Target, an FHA domain-containing protein from Planctomycetia: MNARLVPTDGGPPIDLVKDLSVVGRDADCEVQLDHKSVSKQHCVLVKTEGLILVRDLGSTNGTRVNNTRVRRAALMPNDTLSVANVKFTVKFGEELEREMAAAEAPRKAGGPTPLRRNALPDVYPD

Starting nanobody: QVQLVESGGGVVQPGRSLRLSCAASGSGLEILLMGWYRQAPGKQRELVASINLITGRTNYADSVKGRFTISRDNSKNTMYLQMNSLKPEDTAVYYCYAIFADAEDDEGDEFFRYWGQGTQVTVSS

This is the structural model for those sequences.
Amino acid sequence: MNARLVPTDGGPPIDLVKDLSVVGRDADCEVQLDHKSVSKQHCVLVKTEGLILVRDLGSTNGTRVNNTRVRRAALMPNDTLSVANVKFTVKFGEELEREMAAAEAPRKAGGPTPLRRNALPDVYPD
Amino acid sequence: QVQLVESGGGVVQPGRSLRLSCAASGSGLEILLMGWYRQAPGKQRELVASINLITGRTNYADSVKGRFTISRDNSKNTMYLQMNSLKPEDTAVYYCYAIFADAEDDEGDEFFRYWGQGTQVTVSS
């Protein structure tokens, strides 16, 4: 599943390539944000079966979804994600796929993207 | 312990409607999101609709937009999927799911996806 963080200040979009992406100031983060207000490991974004989840990793300045501070949340397409004071519009789902298909480029339109092992355990009914 | 109980599936003719219900029961966990996946024979499971229980915001697969409506009863941890204008392509097992947060889990995973047992929806003439 394709997903992007689109900076609200007009910077370039950031693709969420992995199913689990750590966001933070640390150089080893999958999404590195070089801002002093951002904790070294600030939050994690989890892509799983068409969903995006966010978990704050004990950040100093907080993680917010649509201006509400959260420890954990589910994201919807076009939500505003704030990592400290750095804000993004979250893009994913079929709207993003249509936007990407409209872009001029050779695209490999694969079949349905195989669901990947994620960090989210599944619990089935007894 | 969390349990998810679906109801409302069945066999209907094309163009008809069904309403699925999913009731969540359990204690000690925060429900972040509920919705439905479906799986047709020989296909991968796909997301149909989801609703954020805190904000009420919804998301739908393109194949069901305008025909299906997900909603919730805020007082009962119950969600509904109204399925109108059903097509043979909608034939599948529909699984209710819920995303929970559990702060007591010592693993690196703080999210759990709970599944119902599934309810069959068959659309055929």

The site is a sheet surface where target Leu51, Leu53, Ala73, Ala74 and nearby Met76 offer hydrophobic packing, bordered by Glu49, Arg55, Arg71, Arg72 and Asp79. The starting binder covers it with its three CDRs and some framework, and also touches the target's C-terminal tail. Numbering is sequential along each chain, not by an antibody scheme. All structures here are computed, and binding outcomes are predictions from those models, not measurements.

The first mutant changes Arg57 to Ser in CDR2 and Asp109 to Val in CDR3. Arg57 packs on target Met76, hydrogen-bonds to the Pro77 backbone and pairs with Asp79; Asp109 has no steady contact. Given these mutations, the binder is predicted to bind worse, so the starting design remains the parent. The mutant has no reliable pose. Losing the arginine's contacts may matter in this setting, but neither mutation is tested alone.

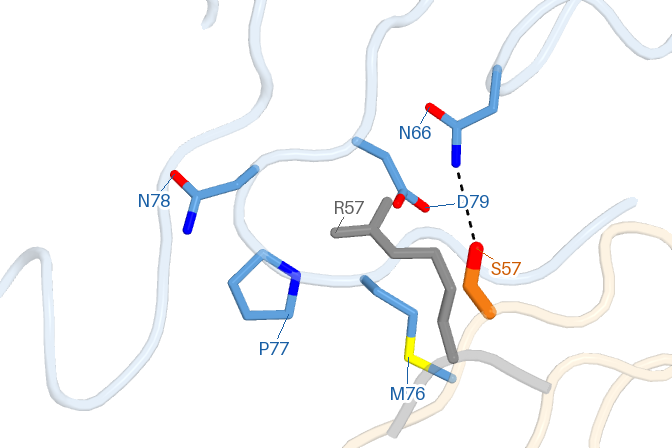
Arg57 to Ser near target Met76, Pro77 and Asp79, with the old side chain gray, the new one orange and target residues blue. Dashes in these pictures mark polar contacts in a single prediction; only those that persist from model to model count as bonds in the text.

Next, in CDR3, come Phe111 to Pro and Arg113 to Ile. Phe111 lies against target Leu53, Arg55 and Arg72, while Arg113 hydrogen-bonds to Thr48 and forms salt bridges with Glu49 and Asp122. The pair is flagged for a large predicted affinity loss and dropped. No convincing complex emerges, plausibly because both aromatic packing and polar contacts are removed.

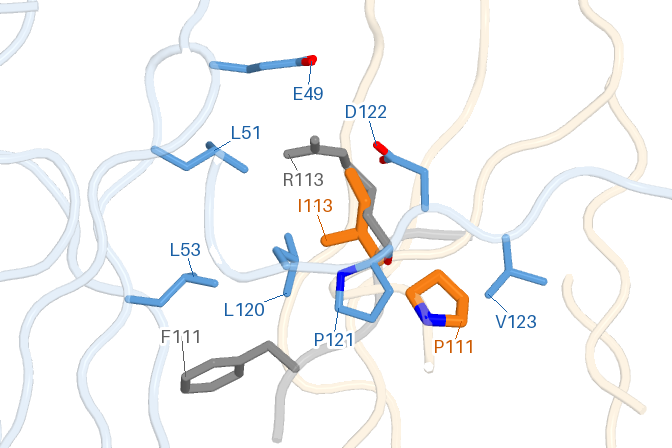
Phe111 to Pro and Arg113 to Ile, laid onto the parent's pose near target Glu49, Leu53 and Asp122.

The same positions change again, Phe111 to Asp and Arg113 to Tyr, along with Tyr114 to Phe, where the tyrosine packs on target Val123. The computed call is that binding is sharply down, and the parent stands. The pose is again uncertain. A carboxylate probably suits the surface around target Leu53 poorly, though the other mutations may contribute.

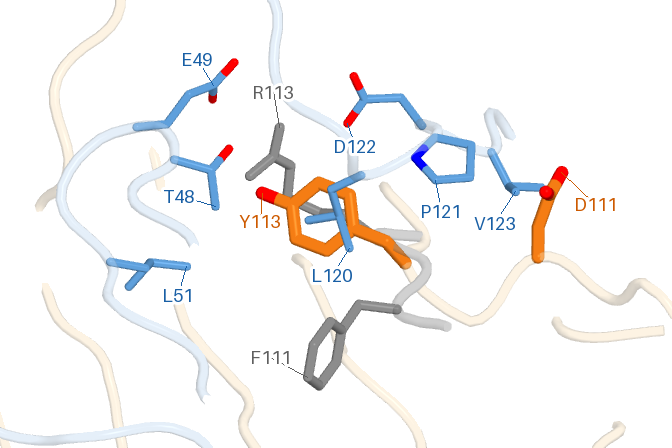
Phe111 to Asp and Arg113 to Tyr, laid onto the parent's pose near target Thr48, Glu49 and Leu51.

Another mutant combines Asn52 to Ser, Asp109 to Val and Arg113 to His. Asn52, in CDR2, hydrogen-bonds to the target's Ala74 backbone and packs on Met76. Compared with the parent, this set is predicted to enhance affinity greatly, and it becomes the new parent. The pose shifts. Ser52 keeps the backbone bond, Val109 meets target Val44 and Arg55, and His113 rests on Thr48 without the arginine's salt bridges or tail contacts. Binder Ile54 and Thr55 gain packing on target Ala73 and Val65. The new seating may outweigh the lost charge pairs, but no single mutation can claim it.

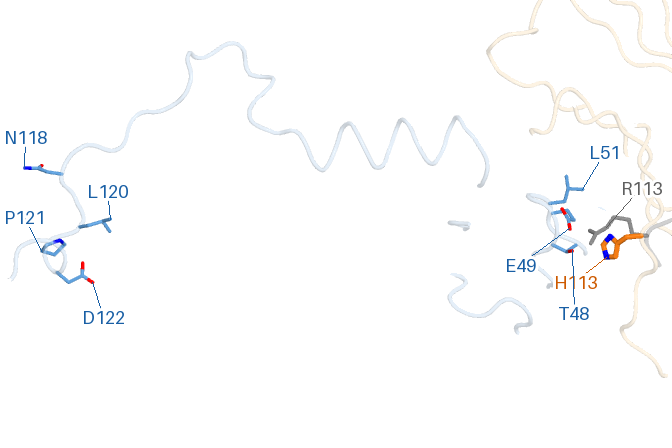
Arg113 to His near target Thr48, Glu49 and Asp122.

In CDR3, Asp106 goes to Glu and Glu107 to Tyr. Asp106 pairs with target Arg71, and Glu107 only grazes Arg55. With these mutations the binder is expected to bind no differently, so the parent is kept. Both new side chains just brush target Arg55, which suggests that the Arg71 salt bridge is dispensable.

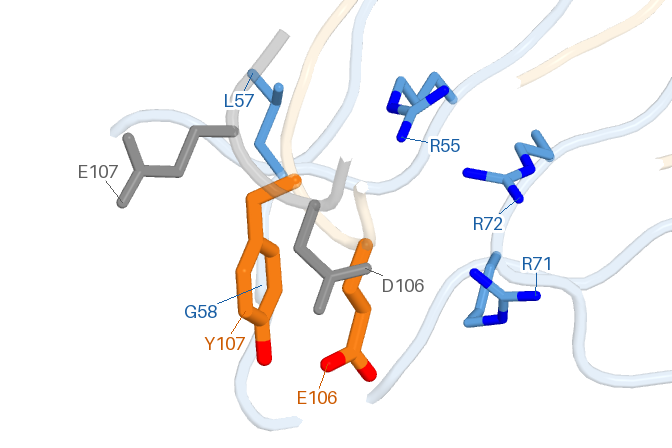
Asp106 to Glu and Glu107 to Tyr near target Arg55 and Arg71.

Leu33 to Tyr, in CDR1, arrives with Arg57 to Ser and Ala103 to Ile. Leu33 packs on target Leu51 and Ala74, Arg57 still pairs with Asp79, and Ala103 skims Arg71 and Arg72. The flag here is a predicted affinity gain, and all three mutations carry forward. Tyr33 extends the packing to target Met76, Ser57 hydrogen-bonds to Asn66 and Asp79, and Ile103 stays marginal. The ring may cover the hydrophobic patch more fully. Ser57 and Val109, unfavorable together in the starting design, now coexist, so context seems to matter.

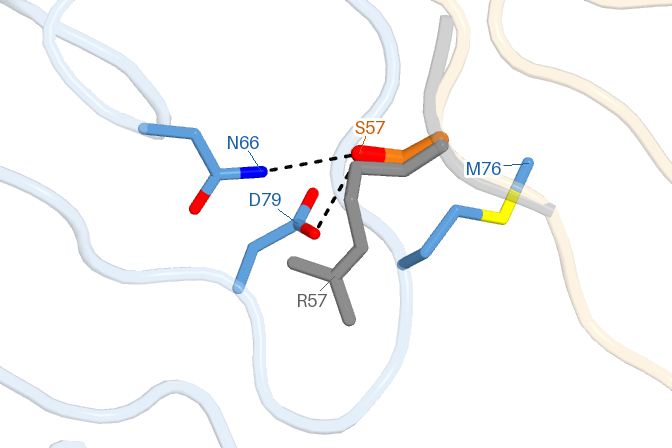
Arg57 to Ser near target Asn66, Met76 and Asp79, with the old binder laid onto the new pose.

The next mutant takes Tyr33 back to Leu, Ser57 to Gly and Phe112 to Tyr. The first two both touch target Met76, while Phe112 has no steady partner. The modelled call is that binding is down, and the mutant is set aside. Leu33 falls short of target Met76, Gly57 cannot make the serine's hydrogen bonds, and Tyr112 finds no partner either. Either loss could explain the decline.

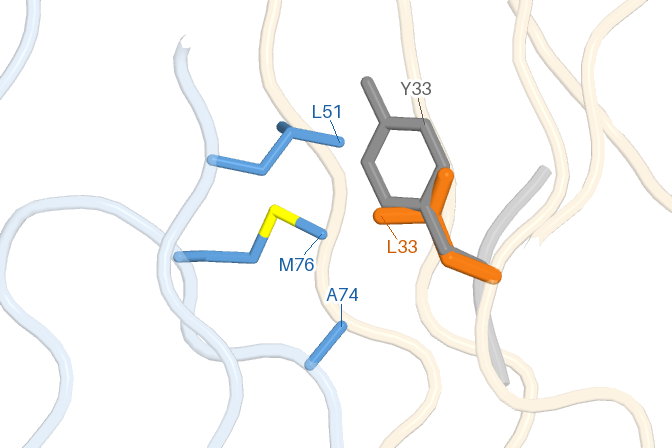
Tyr33 to Leu near target Leu51, Ala74 and Met76.

In CDR1, Glu30 and Leu32 each go to Asp, while Thr58 in CDR2 goes to Phe. Glu30 pairs with target Arg72, Leu32 packs on that same arginine, and Thr58 grazes Met76. Relative to the parent, these are predicted to reduce affinity greatly, and none is kept. No dependable pose results. Perhaps target Arg72 needs glutamate's reach and leucine's nonpolar surface more than extra negative charge.

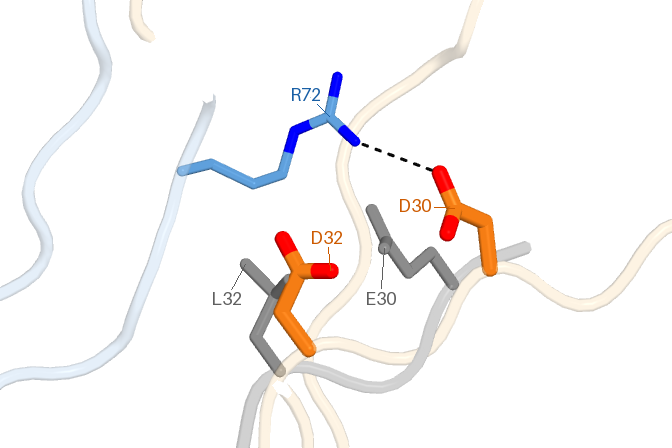
Glu30 to Asp and Leu32 to Asp near target Arg72.

Glu30 to His then comes with Thr55 to Met and Phe112 to Asn. Of these, Glu30 holds target Arg72 and Thr55 packs on Val65. So changed, the binder is predicted to bind much worse, leaving the parent in place. Met55 adds contact with target Thr68, but His30 loses the salt bridge and Asn112 touches nothing steadily. Binder Ser52 and Ile54 also lose hold of target Ala74 and Ala73, so the bulkier methionine may be unseating CDR2.

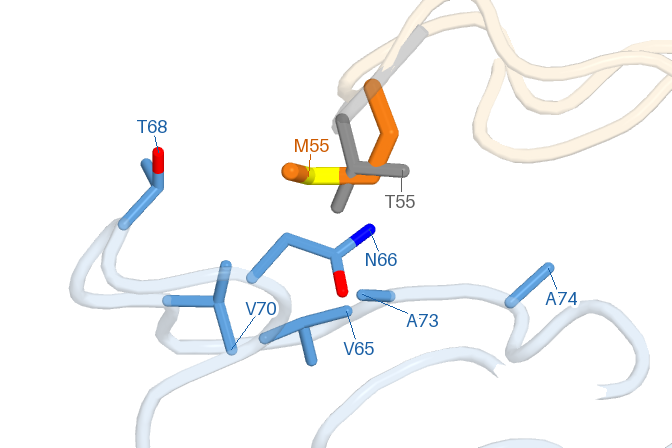
Thr55 to Met near target Val65, Thr68, Ala73 and Ala74.

Ser52 to Tyr, Ile99 to Lys and Tyr114 to Ser follow. Ser52 sits against target Ala74 and Met76, Ile99 in CDR3 covers Leu51 and Leu53, and Tyr114 by now has no steady contact. This set is flagged for a large computed affinity loss and discarded. The model cannot place it with confidence. Crowding at position 52 and a charge against the target's leucines are both plausible causes.

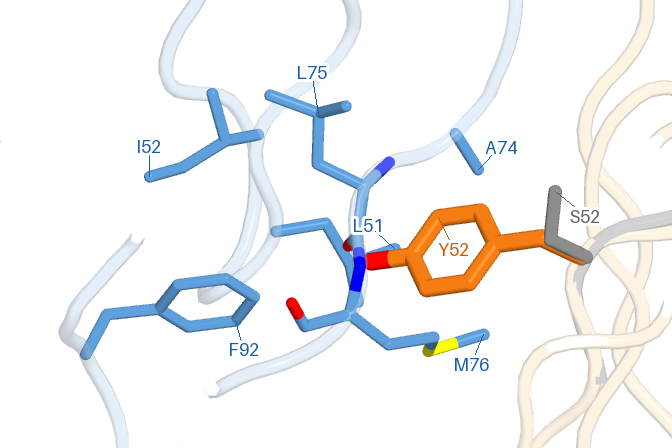
Ser52 to Tyr, laid onto the parent's pose near target Leu51, Ala74 and Met76.

Within CDR3, Asp106 goes to Asn, Gly108 to Ser and Phe112 to Tyr. The backbones of Asp106 and Gly108 hydrogen-bond to target Arg55, and the aspartate also pairs with Arg71. The predicted call is that binding is roughly flat, and the parent stays. Both backbone bonds survive, Asn106 hydrogen-bonds to target Arg71, and Tyr112 stays out of contact. A neutral polar group seems sufficient at 106.

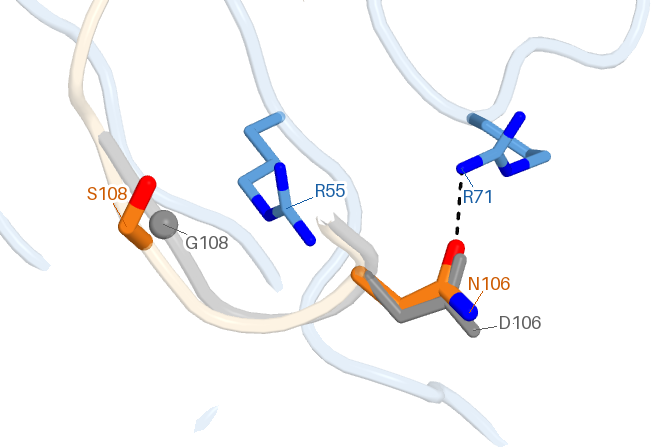
Asp106 to Asn and Gly108 to Ser near target Arg55 and Arg71.

Ser50 to Lys and Ile54 to Val, in CDR2, are paired with Asp106 to Leu. Ser50 scarcely reaches target Met76, Ile54 packs on Val70 and Ala73, and Asp106 engages Arg55 and Arg71. Against the parent, the mutant is predicted to reduce affinity substantially and is not retained. Lys50 packs on target Met76, Val54 keeps the same partners, and Leu106 keeps only the Arg55 bond. Since Glu106 also gives up target Arg71 without apparent cost, a lysine beside the hydrophobic patch is a stronger suspect, though unproven.

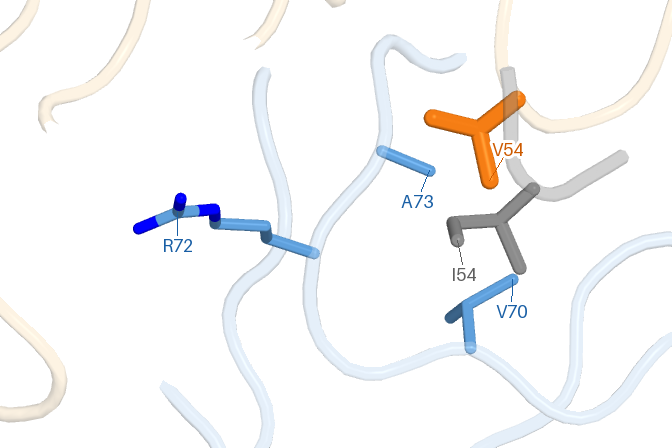
Ile54 to Val near target Val70, Arg72 and Ala73.

Leu32 to Gln, Tyr33 to Met and Ile54 to Tyr alter residues that pack on target Arg72, the Leu51 patch and Ala73, respectively. Given all three, the binder is expected to bind far worse, so the parent holds. There is no trustworthy pose to inspect. Added polarity at 32, a lost ring at 33 or extra bulk at 54 could each spoil the fit.

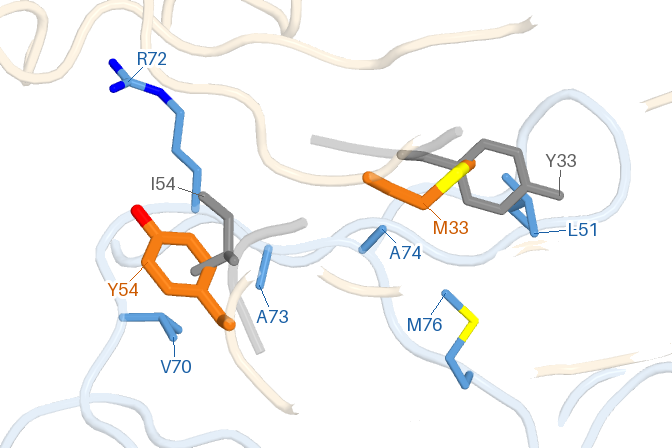
Tyr33 to Met and Ile54 to Tyr near target Leu51, Val70, Ala73 and Met76.

Binder Leu53 goes to Met in CDR2 and Glu107 to Asn in CDR3. The leucine has no steady contact, and the glutamate just brushes target Arg55. The pair is flagged for a predicted affinity gain and becomes the parent. Met53 remains out of contact and Asn107 remains marginal, so the contacts do not explain the improvement.

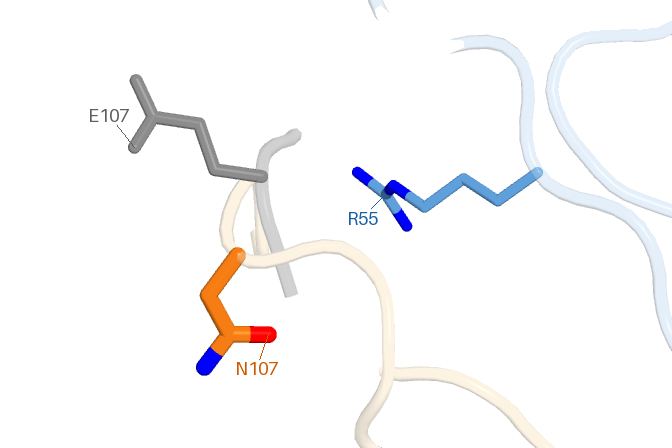
Glu107 to Asn near target Arg55.

Ser52 to Tyr returns, now with Thr58 to Asn and Asp105 to Gln. Ser52 bonds to the target's Ala74 backbone, Thr58 skims Met76, and the Asp105 backbone bonds to Arg55. The modelled call is that binding is steeply down, and the parent is unchanged. Tyr52 packs on target Ala74, Leu75 and Met76 but loses the hydrogen bond, Asn58 stays marginal, and Gln105 loses contact. The pose shifts, parting binder Tyr33 from target Met76 and binder Ser57 from target Asp79. The ring at 52 probably displaces its neighbors.

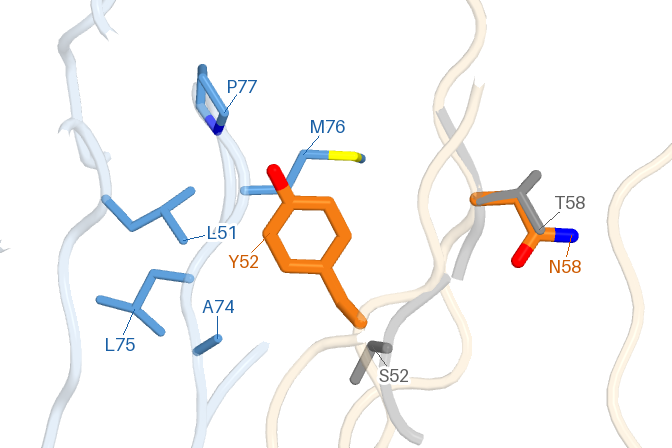
Ser52 to Tyr and Thr58 to Asn near target Ala74, Leu75 and Met76, with the old binder laid onto the new pose.

The best design carries Tyr33, Ser52, Met53, Ser57, Ile103, Asn107, Val109 and His113. It has a confidently modelled interface and is predicted to bind far better than the start.

Final nanobody: QVQLVESGGGVVQPGRSLRLSCAASGSGLEILYMGWYRQAPGKQRELVASISMITGSTNYADSVKGRFTISRDNSKNTMYLQMNSLKPEDTAVYYCYAIFADIEDDNGVEFFHYWGQGTQVTVSS

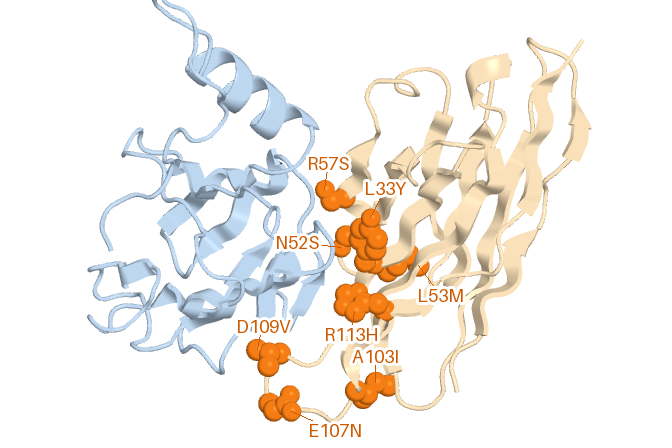
The final complex, with the target pale blue, the binder pale orange and side chains that differ from the start as orange spheres.

The predictions favor hydrophobic cover for the target's sheet: binder Tyr33 on target Leu51, Ala74 and Met76, binder Ile99 on Leu51 and Leu53, and binder Phe111 on Val46 and Leu53. They favor a closely fitting CDR2, with a small hydrogen-bonding Ser52 at the target's Ala74 backbone, Ser57 at target Asp79, and Ile54 and Thr55 on target Ala73 and Val65. Target Arg72 is best met by binder Glu30 and Leu32 together, while binder Val109 and His113 sit on target Leu20 and Thr48.

Binder positions 106 to 108 tolerate several polar substitutions, and salt bridges to the target's tail appear unnecessary. The models argue against bulk at 52, 54 or 55, charge at 50, 99 or 111, and disturbing the pair at target Arg72. Because every mutant combines several mutations, each of these preferences remains an inference.